# Nanobody design against a bacterial ACT domain-containing protein

The target was an ACT domain-containing protein from a bacterium, and the sequence used may be a single domain of it. The binding site lay across several of its strands and an adjoining loop.

Target sequence: MLLTSSYNMYFYVFFKNNTTGMFSRILNQIERFGFKVKSIEDISAFADKDYVEIYIHVVEDIGIAKKVENKIKKIIDVIDCQFILKIK

The binder was a 124-residue nanobody (VHH), numbered sequentially along the chain rather than by an antibody scheme.

Starting sequence: QVQLVESGGGLVQAGDSLRLACAASGITGEILLVGWFRQAPGKEREYIARIVVLVDVKYYADSVKGRYTISRDNAKNTAYLQMNSLKPEDTANYYCAALLRGLFGGETEKKVYWGQGTQVTVSS

This is the structural model for those sequences.
Amino acid sequence: MLLTSSYNMYFYVFFKNNTTGMFSRILNQIERFGFKVKSIEDISAFADKDYVEIYIHVVEDIGIAKKVENKIKKIIDVIDCQFILKIK
Amino acid sequence: QVQLVESGGGLVQAGDSLRLACAASGITGEILLVGWFRQAPGKEREYIARIVVLVDVKYYADSVKGRYTISRDNAKNTAYLQMNSLKPEDTANYYCAALLRGLFGGETEKKVYWGQGTQVTVSS
Repeated sequence: MLLTSSYNMYFYVFFKNNTTGMFSRILNQIERFGFKVKSIEDISAFADKDYVEIYIHVVEDIGIAKKVENKIKKIIDVIDCQFILKIK
Repeated sequence: QVQLVESGGGLVQAGDSLRLACAASGITGEILLVGWFRQAPGKEREYIARIVVLVDVKYYADSVKGRYTISRDNAKNTAYLQMNSLKPEDTANYYCAALLRGLFGGETEKKVYWGQGTQVTVSS
């Protein structure tokens, strides 16, 4: 596997957005563990209107991505989360 | 021109299986999602399954969970819906849809494209 300079890094998150602060709770887990959020892309085209799917593009500090992924999955109403490395 | 073309529909008996295909052509940009919907006579269109292309994450509506499987072949730009244990209530016109991201006029734009539909009829 090449070093992080050859990859784009994302968290995919699928969640039910039925309580205030869902975005804040998700982003807090990412940032508190050392990732810097570059952008967020909403890809919620098909799901019922209460459901959200996003890619969160991150930079820096890759070493604990699995831990952050697991923390996000434990947030109430988060359905799925995956960390992704995509070759540039 | 982006086009989605469904195939594989037909008349079958309860308990049978069918495999639908959704072939995409004219793609300009990146496919983000592929989904399947169905509409039975006199009913609203039902969202039944989708796959998030980058991560291969799948969703199924409760009405089809355990009986239907969505998949894709990246090399062919084709998505599939395997439908097992079919019931008369699965009778519907089945549509695929795809969310594409592309650059248009200097801005990133996302658009949903729809196929024409393929009829599935399940007799008792």

All structures and binding outcomes here were computed, and none was measured. Each design was made from the best one so far, called the parent sequence, and compared with it. Mutations always refer to the nanobody.

Design 1. Leu32→Gly/Ala97→Gln changed a CDR1 residue that grazed target Glu41 and Ile43, and a CDR3 residue that rested against target Phe46. The pair was predicted to diminish binding greatly and was dropped. The nanobody could not be placed reliably. Glutamine may have crowded Phe46, or glycine may have loosened CDR1, but neither mutation was tested alone.

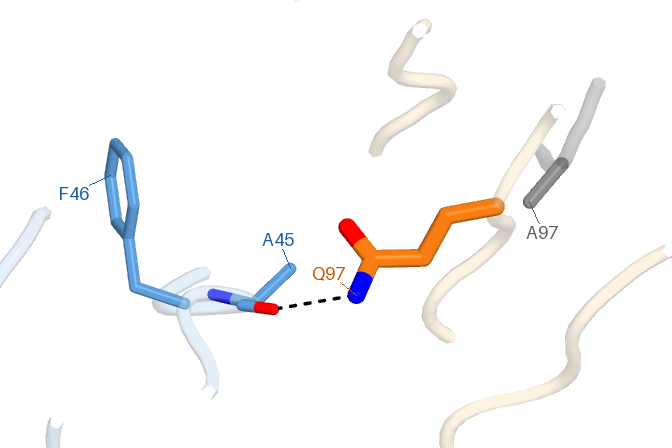
Ala97→Gln near target Ala45 and Phe46, with the old side chain in gray, the new one in orange and target residues in blue. Throughout, dashed lines are the polar contacts of just the one model drawn; the description keeps to bonds found in a majority of the models.

Design 2. Leu99→Tyr/Phe104→Arg altered CDR3, where Leu99 lay against target Ile43 and Ala45 and Phe104 had no lasting contact with the target. Predicted binding improved, and this became the parent sequence. Tyr99 kept the leucine's contacts and also reached target Phe46, while binder Lys110 gained a hydrogen bond to the backbone of target Asp42. Arg104 stayed clear of the interface. The larger ring plausibly covered the hydrophobic loop better, although the credit could not be divided between the mutations.

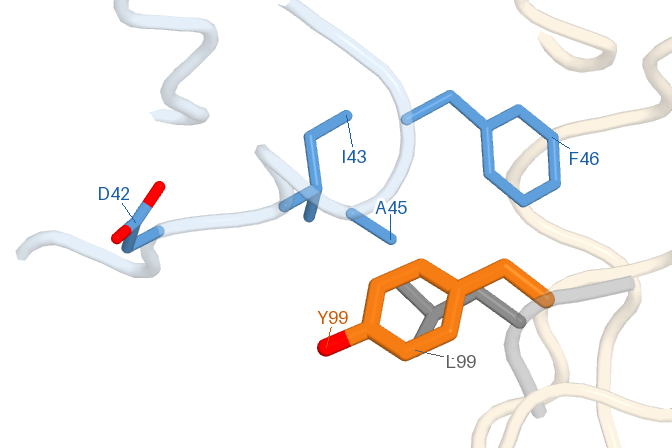
Leu99→Tyr with target Asp42, Ile43, Ala45 and Phe46.

Design 3. Leu33→Gln replaced a CDR1 side chain that touched target Ile43 and Phe46. The design ranked better and was carried forward. Gln33 still met Phe46 and formed hydrogen bonds to the target's Ile43 backbone and Glu53, suggesting that the amide satisfied polar groups that leucine could not. Nearby, binder Arg50 reached target Ala47, and binder Tyr59 engaged target Tyr12 and Phe14. Binder Tyr47 and Val57 lost contact with target Phe46 and Tyr12, respectively.

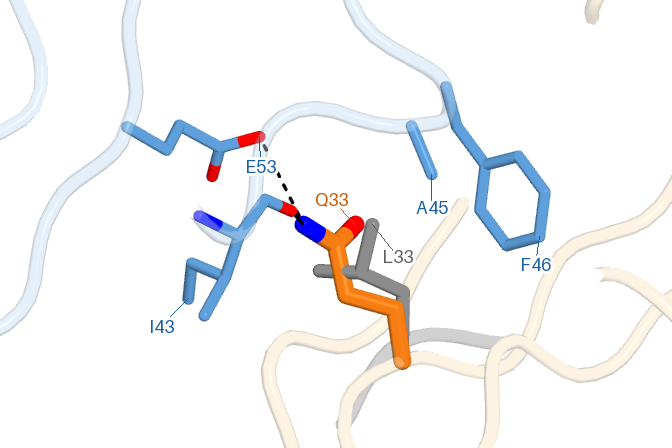
Leu33→Gln with target Ile43, Ala45, Phe46 and Glu53.

Design 4. Val34→Gln changed the next CDR1 residue, which only brushed target Phe46. Predicted binding was essentially unchanged, so the parent sequence stayed. Glutamine's contact was just as marginal, which probably explained the indifference.

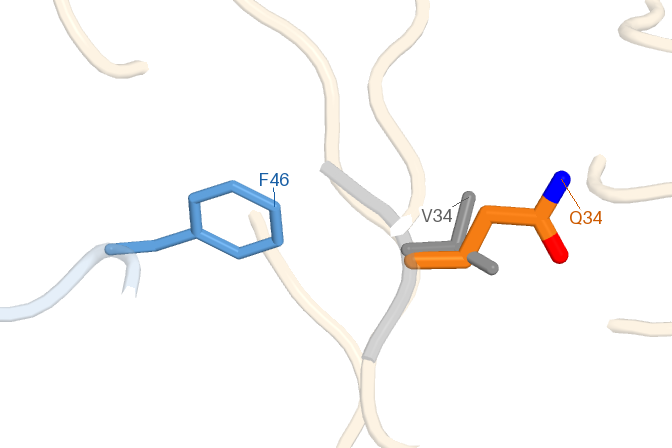
Val34→Gln beside target Phe46.

Design 5. Arg104→Glu reversed the charge of a CDR3 residue with no persistent target contact. It ranked about level with the parent sequence and was not kept. Glutamate found no partner either. Charge seemed to matter little here, which indirectly pointed to Tyr99 as the more useful mutation in design 2.

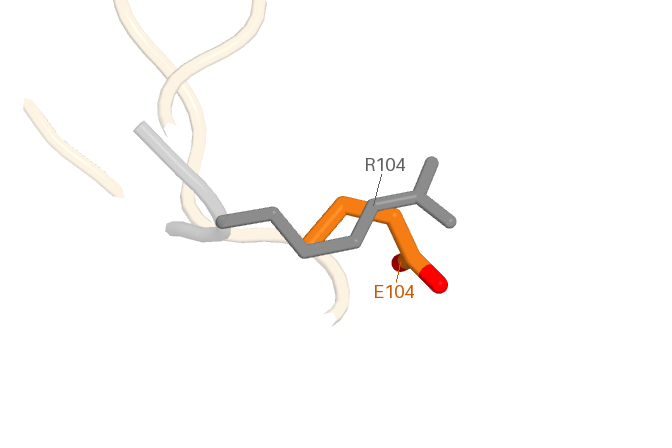
Arg104→Glu, with no target residue close enough to draw.

Design 6. Lys110→Asn replaced a CDR3 lysine that formed a salt bridge with target Glu41 and a hydrogen bond to the backbone of target Asp42. There was no clear predicted gain or loss, and lysine was retained. Asparagine only skimmed those residues, and binder Arg50 lost contact with target Ala47. The lysine's bonds may have been worth little because water competes for exposed polar groups, or because binder Arg101 also paired with Glu41.

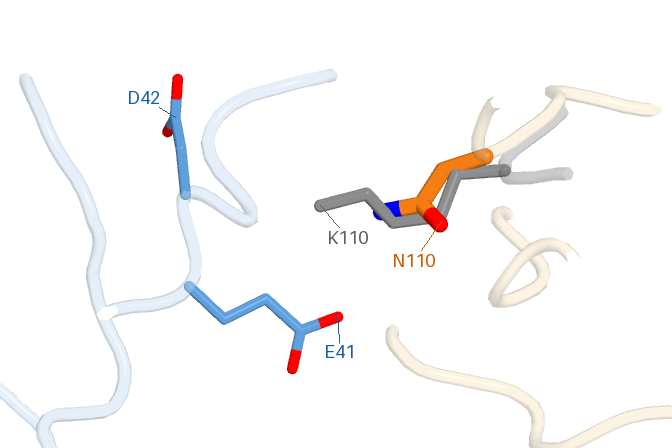
Lys110→Asn with target Glu41 and Asp42.

Design 7. Arg50→Leu changed a CDR2 residue that lay along target Phe46 and Ala47 and formed a salt bridge with target Glu53. Predicted binding was sharply reduced, and the mutation was discarded. Leucine touched only Phe46. The likely cost was leaving the Glu53 carboxylate in the interface without its positive partner.

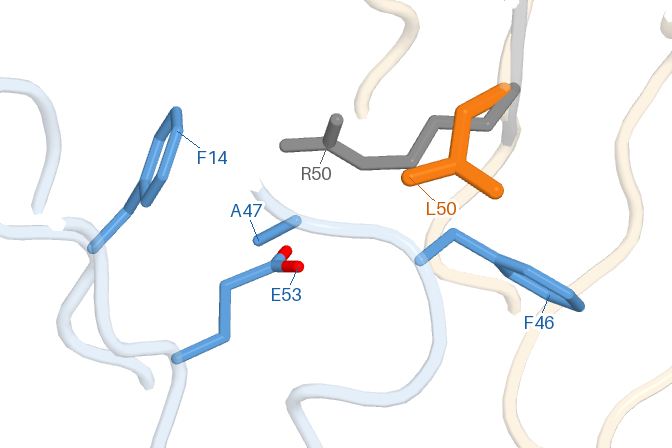
Arg50→Leu with target Phe14, Phe46, Ala47 and Glu53.

Design 8. Arg50→Phe put an aromatic ring in place of the same arginine, the partner of target Phe46, Ala47 and Glu53. It ranked far worse and was set aside. The ring contacted target Phe14, Phe46 and Glu53 but offered no charge, and binder Tyr59 lost its hydrogen bond to target Tyr12. Together with the leucine result, this suggested that hydrophobic contact could not replace the salt bridge.

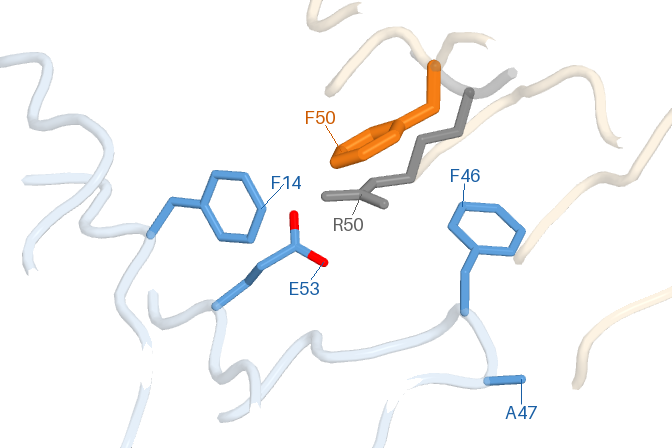
Arg50→Phe with target Phe14, Phe46, Ala47 and Glu53.

Design 9. Val52→Trp enlarged a CDR2 residue that sat against target Tyr12. The result was a large predicted loss, and valine stayed. No dependable binding arrangement emerged, so the new contacts were unknown. The indole was probably too bulky for the space beside Tyr12.

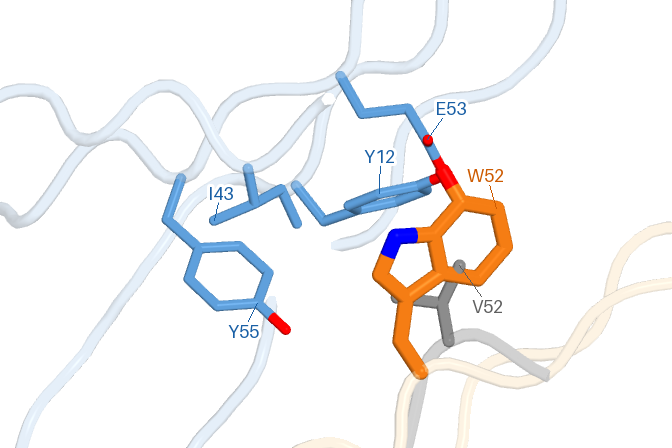
Val52→Trp with target Tyr12, Ile43, Glu53 and Tyr55.

Design 10. Tyr59→Glu replaced a CDR2 tyrosine that hydrogen-bonded to target Tyr12 and leaned on target Phe14. The mutation was predicted to diminish binding and was not adopted. Glutamate still touched Phe14 but lost the hydrogen bond. Binder Val57 regained contact with Tyr12, and binder Arg101 was no longer near the like-charged target Lys86, but these changes did not compensate. A negative charge may also have been unwelcome near target Glu53 and Asp80.

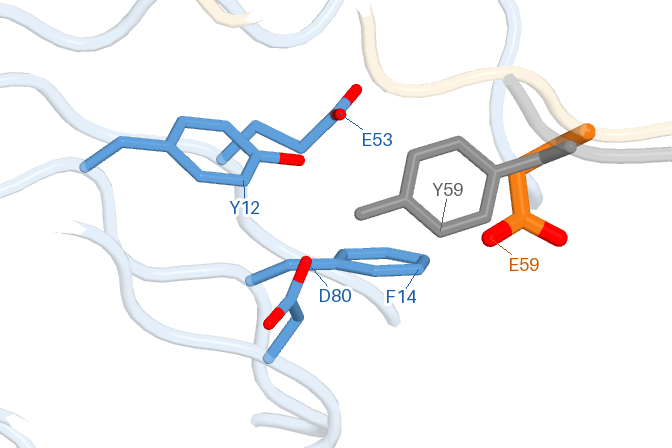
Tyr59→Glu with target Tyr12, Phe14, Glu53 and Asp80.

Design 11. Leu54→Val shortened a CDR2 side chain that contacted target Tyr55, Ile84 and Lys86. Predicted binding was reduced, so leucine remained. Valine kept Tyr55 and Ile84 but fell short of Lys86. The lost reach apparently outweighed any relief from binder Arg101 again sitting farther from that lysine.

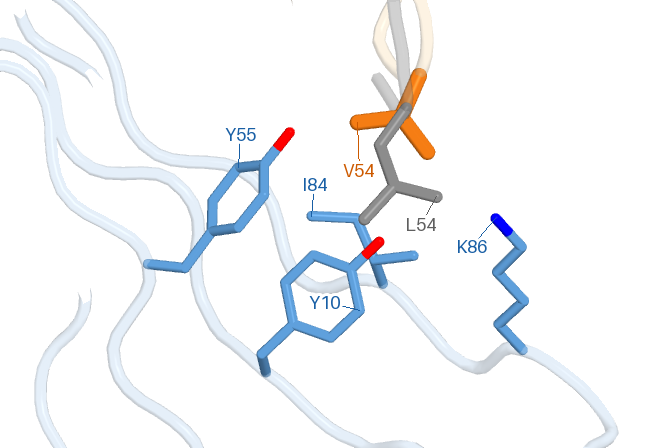
Leu54→Val with target Tyr10, Tyr55, Ile84 and Lys86.

Design 12. Glu107→Leu swapped an acidic CDR3 residue, which had no regular contact with the target, for a hydrophobic one. The ranking hardly moved, and the parent sequence stood. Leucine did not engage the target either, so it presumably had no surface to bury against.

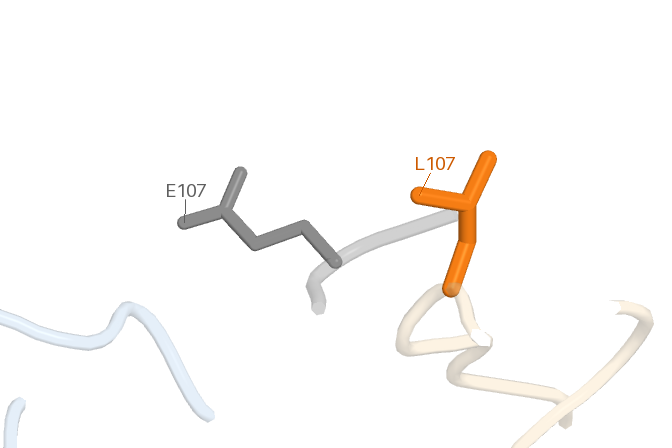
Glu107→Leu, with the old binder laid onto the new pose and no target residue near enough to show.

Design 13. Val55→Pro changed a CDR2 residue that touched target Tyr12 and Ile84. It was predicted to boost binding and became the parent sequence. Proline kept those contacts and added target Gln82. Binder Leu54 exchanged its packing against target Tyr55 for a backbone hydrogen bond to it, and binder Val57 returned to Tyr12. Because proline restricts the backbone, it may have held the loop in a shape suited to these strands.

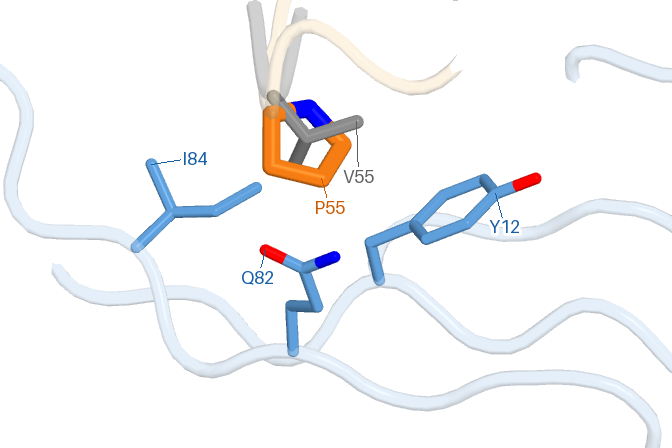
Val55→Pro with target Tyr12, Gln82 and Ile84.

Design 14. Pro55→His replaced the ring that rested on target Tyr12, Gln82 and Ile84. The design ranked worse and went no further. Histidine touched those residues and target Tyr55, while binder Leu54 packed against target Tyr10 and Tyr55 and formed a backbone hydrogen bond to target Lys86. However, the Leu54 backbone bond to Tyr55 disappeared, as did binder Glu30's salt bridge with Lys86 and binder Arg50's contact with target Ala47. The loop seemed to have settled less favorably despite its new contacts.

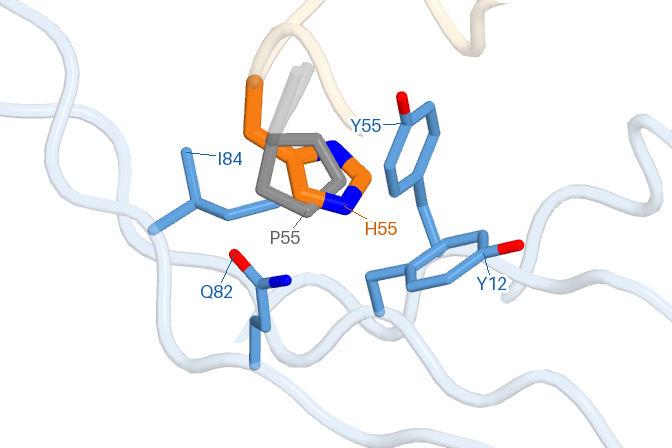
Pro55→His with target Tyr12, Tyr55, Gln82 and Ile84.

Design 15. Pro55→Leu placed a flexible aliphatic side chain where proline met target Tyr12, Gln82 and Ile84. Predicted binding fell steeply, and proline was kept. Leucine touched the same residues, but binder Leu54 reverted from hydrogen bonding to packing against target Tyr55, and binder Val57 left Tyr12. Of the residues tried here, only proline supported that backbone bond, consistent with a role in loop shape. The contacts did not explain why the loss was so large.

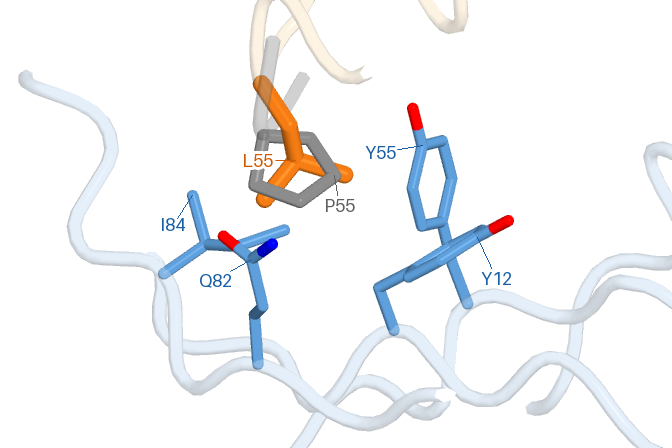
Pro55→Leu with target Tyr12, Tyr55, Gln82 and Ile84.

Design 16. Val112→Ile slightly enlarged a CDR3 residue lying against target Phe46. Predicted binding stayed about the same, and the mutation was left out. Isoleucine made the same contact, so the extra carbon apparently fitted without adding much.

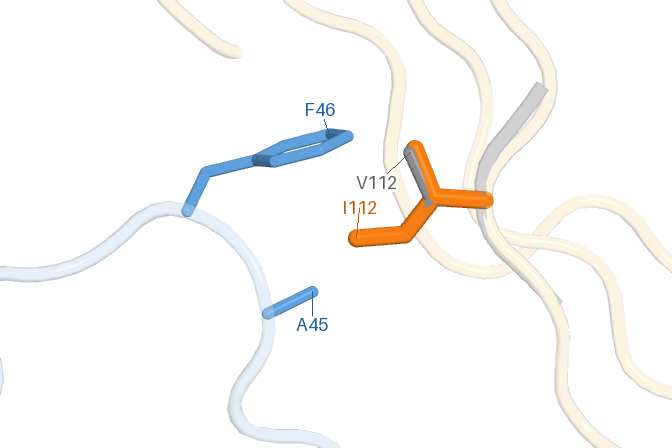
Val112→Ile with target Ala45 and Phe46.

Design 17. Ala98→Ile added bulk at a CDR3 position in only glancing contact with target Phe46. It ranked neither clearly better nor worse and was not taken up. Isoleucine remained at the fringe of Phe46, probably because its side chain was not directed at the target.

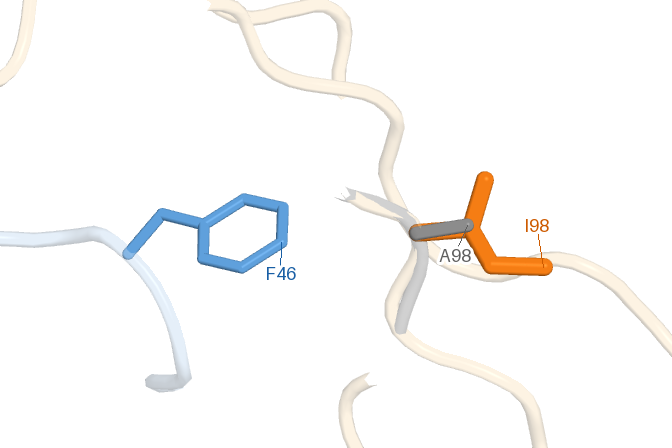
Ala98→Ile beside target Phe46.

The best design overall was design 13, which carried Leu33→Gln/Val55→Pro/Leu99→Tyr/Phe104→Arg. It ranked far better than the starting sequence, and its interface was predicted with confidence.

Final sequence: QVQLVESGGGLVQAGDSLRLACAASGITGEILQVGWFRQAPGKEREYIARIVVLPDVKYYADSVKGRYTISRDNAKNTAYLQMNSLKPEDTANYYCAAYLRGLRGGETEKKVYWGQGTQVTVSS

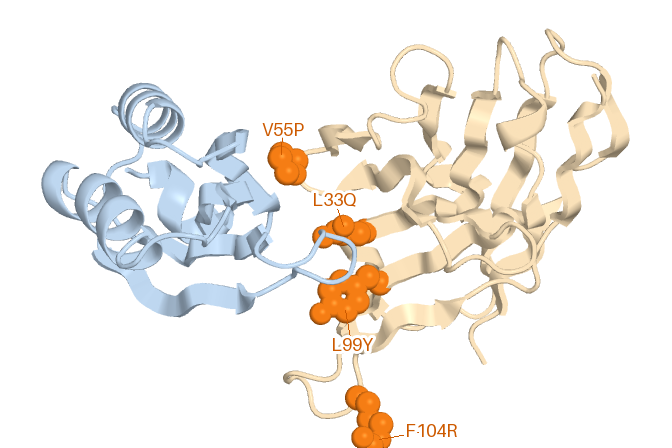
The final complex, with the target in pale blue, the binder in pale orange and the side chains that differ from the start as orange spheres.

The predictions favored a binder that surrounded target Phe46 while satisfying the polar groups beside it. Binder Phe37, Ala97, Tyr99 and Val112 supplied the packing, although Tyr99 and Ala97 were tested only through paired mutations. Target Glu53 was best served by a positive arginine at binder position 50 and a glutamine at 33, which also bonded to the target's Ile43 backbone.

On the strands, the predictions favored a compact valine at binder position 52 against target Tyr12, a leucine at 54 long enough to reach target Lys86, and a proline at 55. They also preferred tyrosine at 59, which in the final model hydrogen-bonded to target Tyr12 and Asp80 and touched Phe14.

The changes they disfavored were hydrophobic replacements for binder Arg50, tryptophan at 52, valine at 54, histidine or leucine at 55, glutamate at 59, and glycine at 32 combined with glutamine at 97. The single mutations tried at binder positions 34, 98, 104, 107, 110 and 112 made little predicted difference.